# Nanobody designs against bacterial ribosomal protein uL18

The target is the bacterial large ribosomal subunit protein uL18.

Target sequence: MSHTREQGRRTRHRRLRKKVTGLPERPRLCVFRSHNHLYVQLVDDVAGKALCGWSTKDERLKHLKRGGNLDAAKELGALVAADAVKRGVTRVVFDRGGYVYHGRVKALAEAARAGGLQV

Starting nanobody, numbered sequentially along the chain: QVQLVESGGGMVQPGGSLRLSCAASGFTVSDYLMSWVRRAPGKGPEWVSDILPLGDITYYADSVKGRFTISRDNAKNTLYLQMNSLKPEDTALYYCVKGPNYFDEGPESWGQGTQVTVSS

Modelled complex:
């Protein structure tokens, strides 16, 4: 990934953060990735604290061959929604991390919606 | 400048314990995905453990679950790996790795590693 592309994403993310704030009753659903895995957190920006987190490294996703593809994003999104609803969290503010709403990010968000989160 | 300095390695008998430390500078440890990765003789890198930003959510490789604990001390800006019930197959060079977060996906940064040797 080039420095120019990464710089553009960071700039877009800073702009997004001005409009996206997680509250205790409507936390921020944040996504980020590494080469081989995806990570998701619910963040309470008032407390400055992660309420919970998930990854394609979760035991419940051990059947996945790879952690960084579209299928992994879908499975992770579904897991996130199921766990969040159990905790009483049904409304979130989606923070796409400055990524374009496409591919893995879209797949994750759509799966979370299908699982019952108001995204 | 990002810097990661590992320490706490050494020689220990099977069943013993060690605590590895990773002193970080140039960034705030709690803001990033932090990992331990090891490289055994004649093998490629093997992921050991992650700790997620802003919380205490952790993940472990199957080979170390129940024996190793990743943690951090935000006041000291330091990452730890508590290693209990050590086995000869845990012998490796252990690296502290700064990963991404939700606002910074820059390249990984690695420390120089600290050697752990488990032998009778």

Every structure and outcome here reflects how a prediction model sees the interface, and none is a laboratory measurement.

## CDR2 and CDR3 on the target's strands

The first design, D50N/Y102K/E105R, is predicted to bind far worse than the starting nanobody, which remains the working design. The binder gives up salt bridges from Asp50 to target Lys57 and from Glu105 to target Arg33, as well as the Tyr102 ring that lies against target Cys30 and Phe32. No reliable pose emerges, but removing acids and adding bases plausibly suits these positively charged partners poorly.

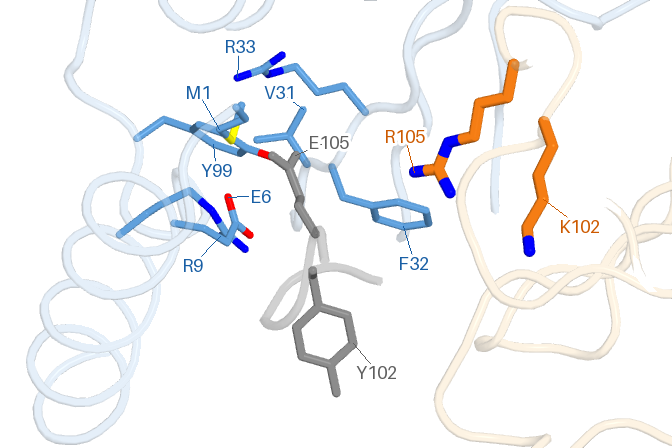
Y102K and E105R laid onto the earlier pose, with old side chains in gray, new ones in orange and target residues, including Arg9, Phe32, Arg33 and Tyr99, in blue. The close-ups each come from a single predicted structure, whose polar contacts are dashed; some don't hold up in repeat predictions, and the text doesn't count them.

D50M/P53H is expected to reduce affinity sharply. Methionine cannot reproduce binder Asp50's salt bridge and is a poor substitute in its hydrogen bond to target Tyr39. Histidine replaces the compact Pro53, which rests on target Phe32 and bonds through its backbone to target Gln41. The variant cannot be placed with confidence, and either swap could be responsible.

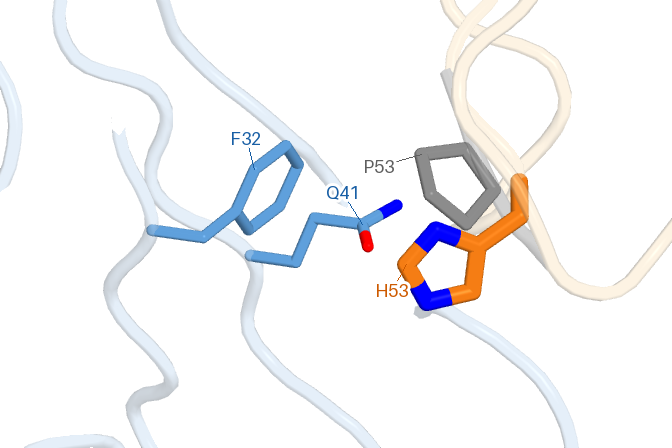
P53H overlaid on the earlier pose, beside target Phe32 and Gln41.

L52Y/G55D gives a large predicted loss. Binder Leu52 fits against target Tyr39, Gln41 and Gly53, while Gly55 only grazes target Ala50. Both swaps add bulk near the target's strands, so crowding is a reasonable guess, though there is no dependable pose to confirm it.

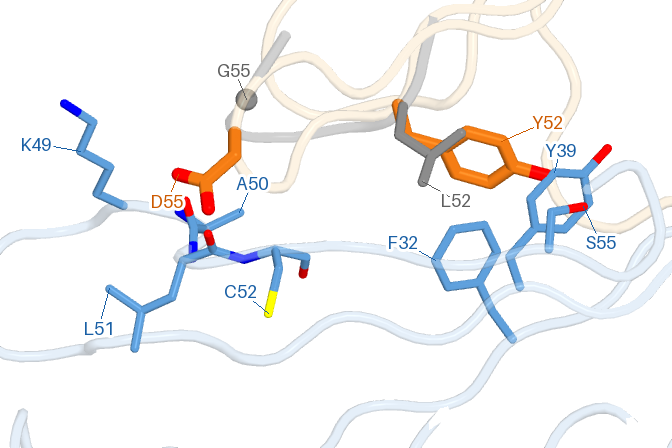
L52Y and G55D on the earlier pose, with target Phe32, Tyr39, Lys49 and Ala50.

Y59H/E105F is computed to be unfavorable. Binder Tyr59 hydrogen-bonds to the backbone of target Ser55 and lies along target Ser55, Lys57 and Asp58, whereas histidine holds no lasting contact. Binder Phe105 finds target His13, Phe32 and Gly97 and makes a backbone hydrogen bond to target Arg9. These additions apparently fail to repay the loss of the tyrosine's contacts and the salt bridge to target Arg33.

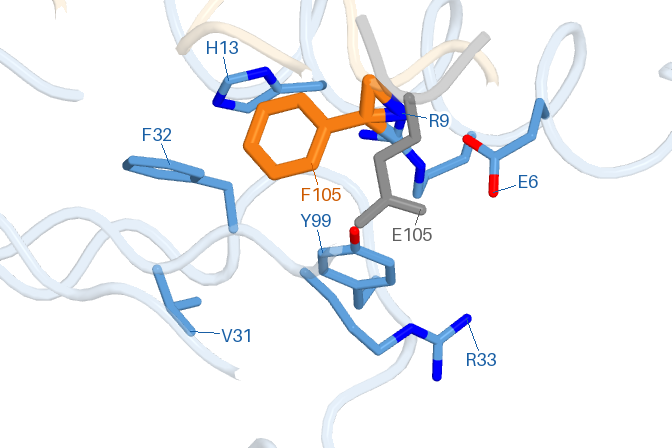
E105F among target Arg9, His13, Phe32, Arg33 and Tyr99.

With Y59N/N101V/D104T, predicted binding is much worse. In the working design, Asn101 only brushes target Phe32 and Asp104 has no steady partner. The well-connected Tyr59 is therefore the most obvious loss, although the variant has no trustworthy pose and the other swaps could alter the shape of CDR3.

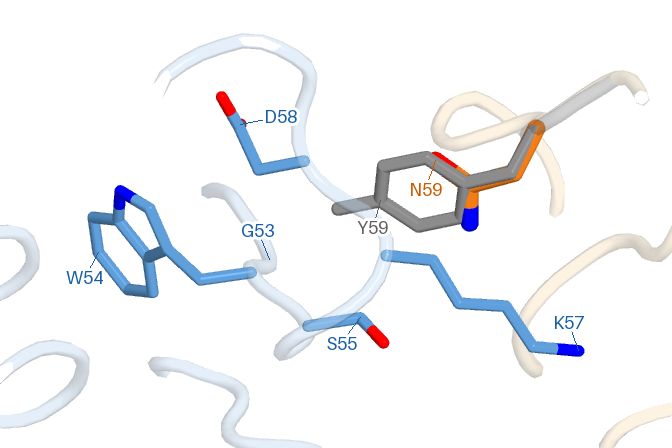
Y59N superimposed on the earlier pose, near target Ser55, Lys57 and Asp58.

L52Y/Y59M/Y102M is computed to be strongly unfavorable. It enlarges binder Leu52 again and replaces two contacting tyrosines with flexible methionines, which have neither a flat ring for packing nor a hydroxyl for hydrogen bonding. The binder's placement is too uncertain to divide the cost among the three.

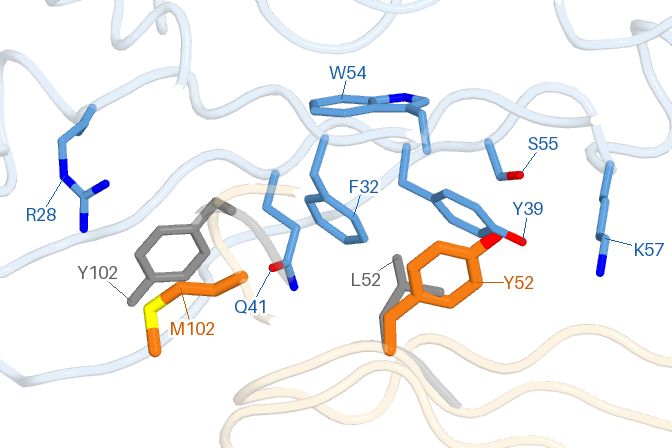
Y102M and L52Y laid onto the earlier pose, with target Arg28, Phe32, Tyr39 and Gln41.

Y59A/D104E/G106Q is expected to reduce affinity. The binder shifts, leaving Ala59 against target Tyr39 and Lys57, while Glu104 scarcely reaches target Arg9 and Gln106 has no stable contact. Binder Leu33 and Asp50 pick up target Ser34, but Asp50 loses its salt bridge and Leu54 loses its backbone hydrogen bond with target Ala50. A large side chain at binder position 59 may help hold CDR2 in register.

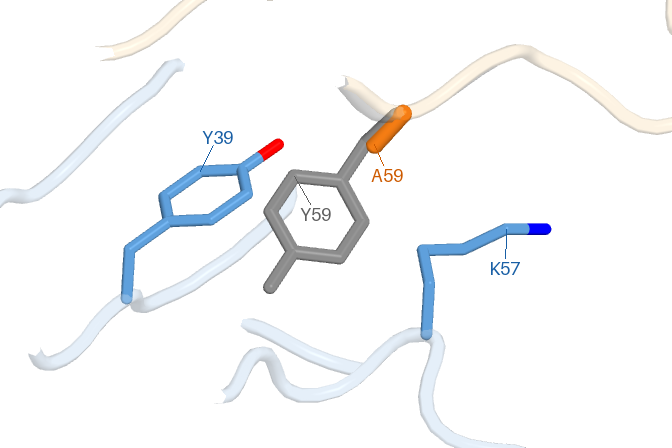
Y59A beside target Tyr39 and Lys57, with the old binder laid onto the new pose.

L52I/P100E/G106A is predicted to bind far worse. Isoleucine branches closer to the backbone than Leu52 and may fit the target's strands less well. Binder Pro100 only skims target Phe32 and Arg33, and Gly106 has no steady contact, but replacing proline and glycine can reshape a loop. Without a credible pose, both explanations remain tentative.

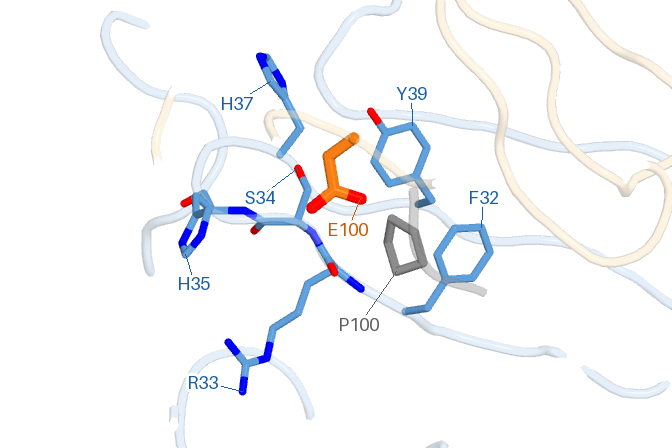
P100E on the earlier pose, near target Phe32, Arg33, Ser34 and His35.

## The surfaces around target Cys30 and Ala50

G55S/Y102G is expected to enhance affinity and becomes the working design. Binder Ser55 lightly touches target Gln41 and Ala50. Where Tyr102 pressed on target Cys30 and Phe32, glycine makes only glancing contact with these and with target Arg28 and Asp95. Elsewhere, binder Asp50, Leu54 and Pro100 gain packing against target Tyr39, Lys49 and Phe32 respectively, while Leu52 loses target Gln41. Removing the ring may let the loops settle, but its effect cannot be separated from that of Ser55.

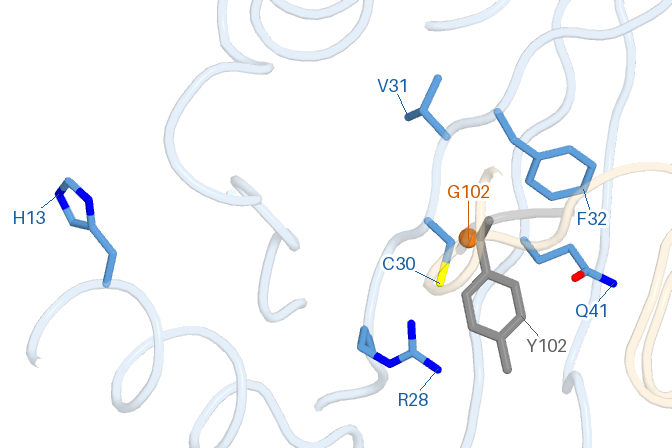
Y102G with target Arg28, Cys30, Phe32 and Gln41.

On this new background, P53Y/I57L brings a large predicted loss. Binder Pro53 sits against target Phe32 and Gln41, and Ile57 covers target Cys52 and Gly53. Tyrosine adds bulk and releases proline's backbone constraint, while leucine changes the shape of a close contact. Either could disturb CDR2, but the modelled pose is unreliable.

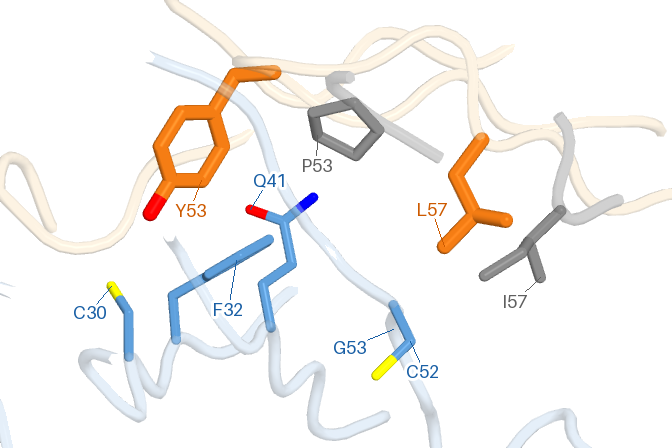
P53Y and I57L with target Phe32, Gln41, Cys52 and Gly53.

S55L/N101F/F103Q is computed to be highly unfavorable. All three original residues make only faint contacts: Ser55 with target Gln41 and Ala50, Asn101 with target Phe32, and Phe103 with target Arg17, Arg28 and Asp95. The variant finds no convincing pose, and these contacts do not explain so large a loss.

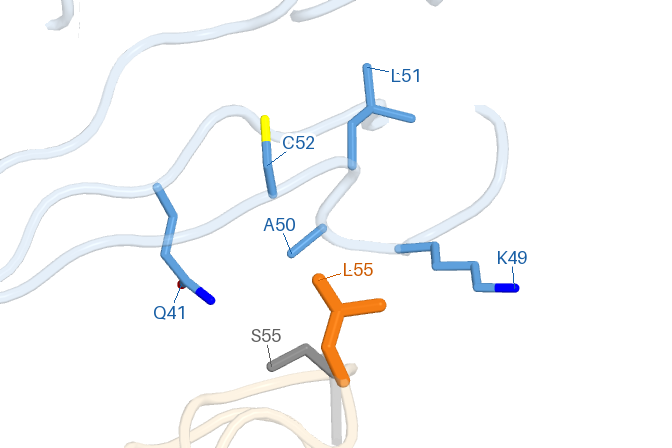
S55L overlaid on the earlier pose, beside target Gln41, Lys49 and Ala50.

L54D/I57Y/E105M is expected to reduce affinity greatly. Binder Leu54 lies on target Lys49 and Ala50, and Ile57 on target Cys52 and Gly53, while Glu105 only grazes target Val31 and Phe32 in this working design. An acid near a lysine might seem attractive, but aspartate sacrifices nonpolar surface, and tyrosine may be too large for position 57. No firm pose is available to test either idea.

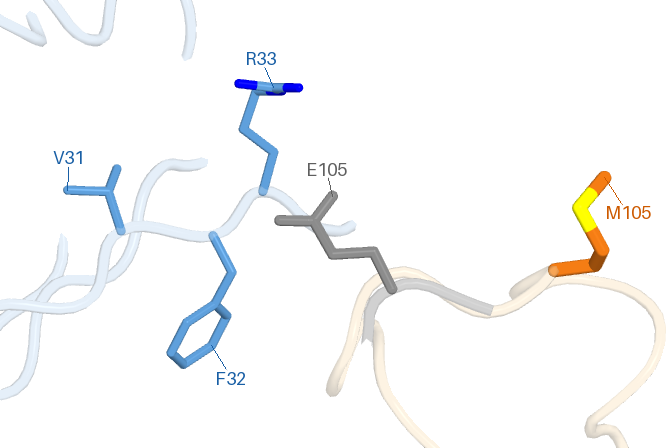
E105M on the earlier pose, next to target Val31, Phe32 and Arg33.

L54G/G99S/G102F is predicted to bind much worse. Binder Gly54 loses leucine's packing and the backbone bond to target Ala50, and merely brushes target Leu51. The binder moves, separating Ile57 from target Cys52 and Gly53 and breaking the salt bridge from Asp62 to target Lys62. Ser99 hardly reaches target Phe32 and Phe102 has no steady partner, so CDR3 seems to offer little compensation.

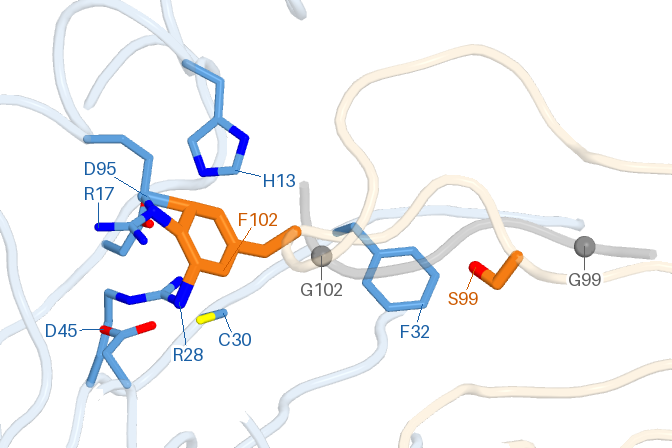
G102F and G99S with target Arg28, Cys30, Phe32 and Asp95.

For L33P/L54K/I57T, the predicted loss is again large. Binder Leu33 in CDR1 spans target Phe32 and Tyr39, and proline could distort its backbone. Lys54 would put a positive charge beside target Lys49, and Thr57 offers less nonpolar surface than isoleucine. Each is a plausible liability, though the variant's position on the target is unresolved.

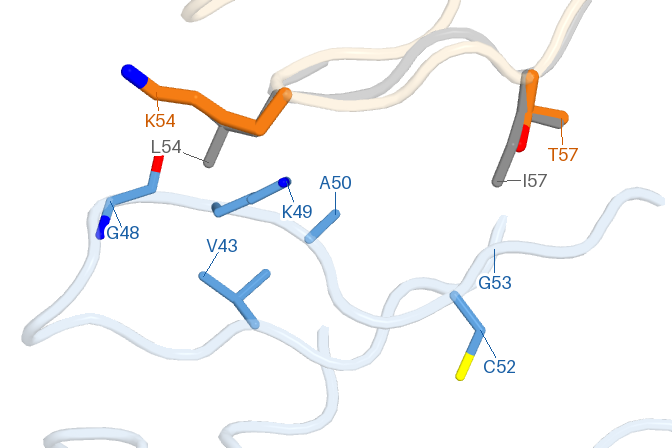
L54K and I57T laid onto the earlier pose, with target Lys49, Ala50, Cys52 and Gly53.

L54T/P100I is computed to be unfavorable. Binder Thr54 still meets target Lys49 but lacks the backbone bond to target Ala50. Ile100 trades proline's packing on target Phe32 and Ser34 for packing and a backbone bond with target Arg33. As the pose shifts, the binder gains contacts with target Ser34, His35 and Tyr39, but Leu33, Leu52 and Tyr59 part from target Phe32, Gly53 and Asp58 respectively. The new contacts appear to be worth less than the old arrangement.

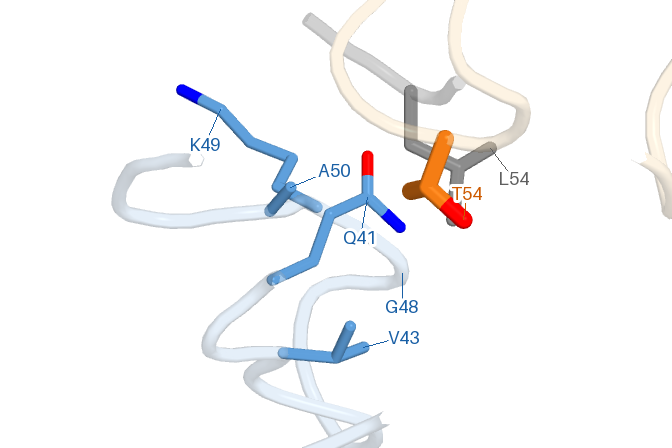
L54T among target Val43, Gly48, Lys49 and Ala50.

## CDR3 near target Arg28, Cys30 and Tyr99

G102F/F103Y/E108P is predicted to bind better, and all three swaps enter the working design. Binder Phe102 rests on target Cys30, which glycine had only skimmed. Tyr103 stays in light contact with target Arg28 and Asp95, Pro108 gives up glutamate's faint contacts with target Ser34 and His35, and Asp50 loses its packing against target Tyr39. The added nonpolar contact may help, as may a loop stiffened by proline. G102F also appeared in a large predicted loss alongside L54G/G99S, so it does not guarantee a gain.

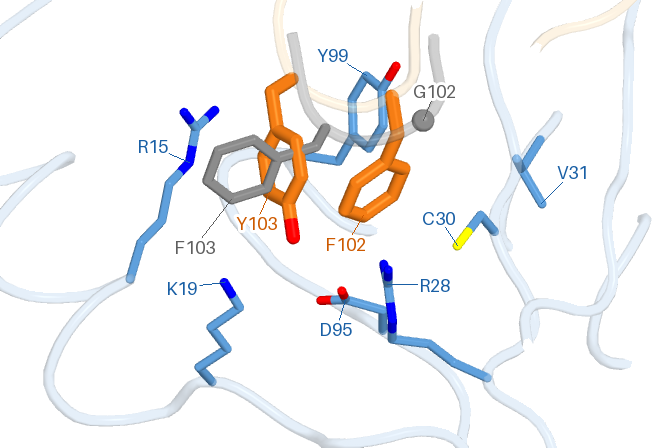
G102F and F103Y with target Arg28, Cys30, Asp95 and Tyr99.

L54M/Y103G/E105G is expected to reduce affinity. Binder Met54 preserves the contact with target Lys49 and the backbone bond to target Ala50, and adds target Val43. Neither glycine holds a contact, however, whereas Glu105 in the working design forms a salt bridge with target Arg33 and both hydrogen-bonds to and lies against target Tyr99. The CDR3 swaps therefore seem the likelier cause.

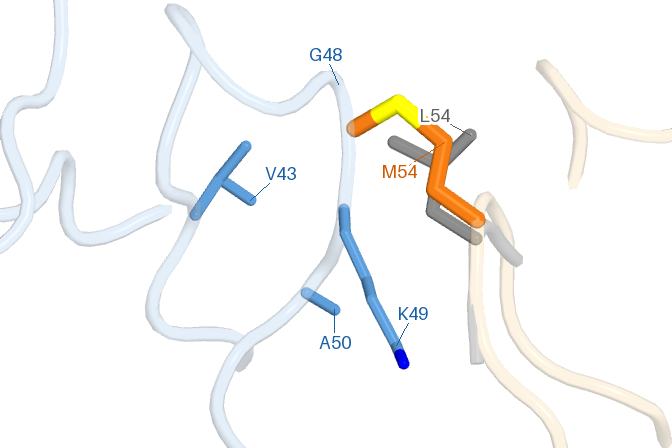
L54M beside target Val43, Gly48, Lys49 and Ala50.

N101F/F102Y gives a predicted loss. Binder Phe101 touches target Phe32 as faintly as asparagine did, while Tyr102 leaves target Cys30 and only grazes target Phe32 and Tyr99. Binder Asp50 regains its packing on target Tyr39. The hydroxyl at position 102 may be unwelcome, which would fit the earlier gain when tyrosine was removed, but neither design isolates it.

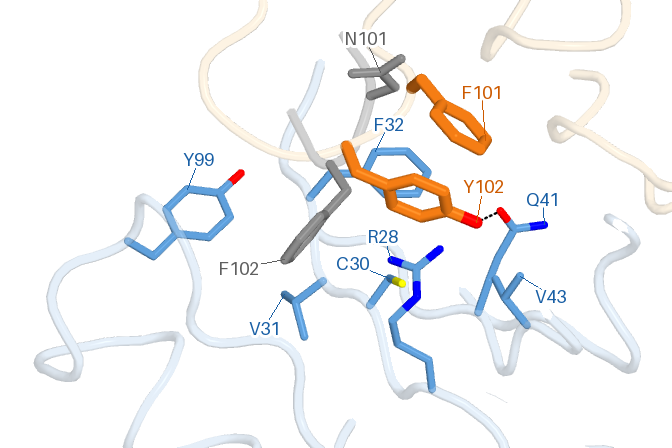
F102Y and N101F near target Arg28, Cys30, Phe32 and Tyr99.

## The interface as a whole

The best design overall comes from G55S/Y102G followed by G102F/F103Y/E108P, a net change of G55S/Y102F/F103Y/E108P. It is predicted to bind far better than the starting nanobody, with moderate confidence in the modelled interface.

Final sequence: QVQLVESGGGMVQPGGSLRLSCAASGFTVSDYLMSWVRRAPGKGPEWVSDILPLSDITYYADSVKGRFTISRDNAKNTLYLQMNSLKPEDTALYYCVKGPNFYDEGPPSWGQGTQVTVSS

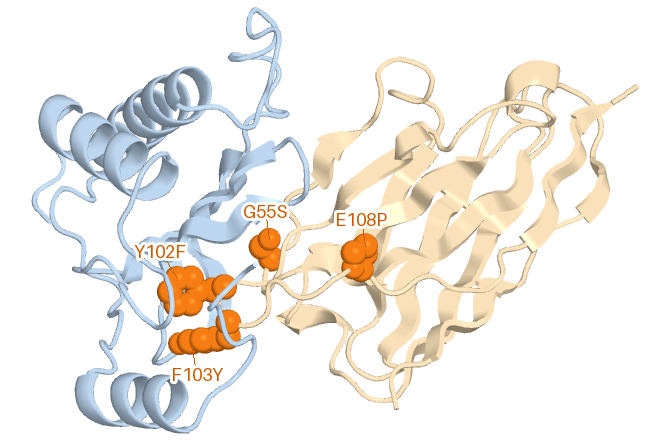
The whole final complex, with the target in pale blue, the binder in pale orange and the side chains of G55S/Y102F/F103Y/E108P as orange spheres.

The predictions favor a binder that covers the target's strands with closely fitting nonpolar side chains. Binder Leu33, Leu52, Pro53 and Ile57 share the surface formed by target Phe32, Tyr39, Gln41, Cys52 and Gly53. Position 54 appears to suit a long hydrophobic residue, since leucine and methionine keep the backbone bond to target Ala50, while the glycine and threonine designs lose it.

Around this core, the favored designs retain the binder's polar anchors: Asp50 for target Tyr39 and Lys57, Tyr59 for the backbone of target Ser55, and Glu105 for target Arg33 and Tyr99. Framework Asp62 and Lys65 pair with target Lys62 and Glu59 respectively, although each also lies near a like charge. In CDR3, the best prediction places Pro100 on target Phe32 and Ser34, and Phe102 on target Cys30.

The predictions argue against extra bulk at binder positions 52, 53 and 57, charge at 54, replacement of Tyr59, and loss of the acids at 50 and 105. Because every design combines swaps, these preferences are inferences. Both predicted gains leave the main CDR2 anchors in place and change position 102 together with residues that only lightly touch the target.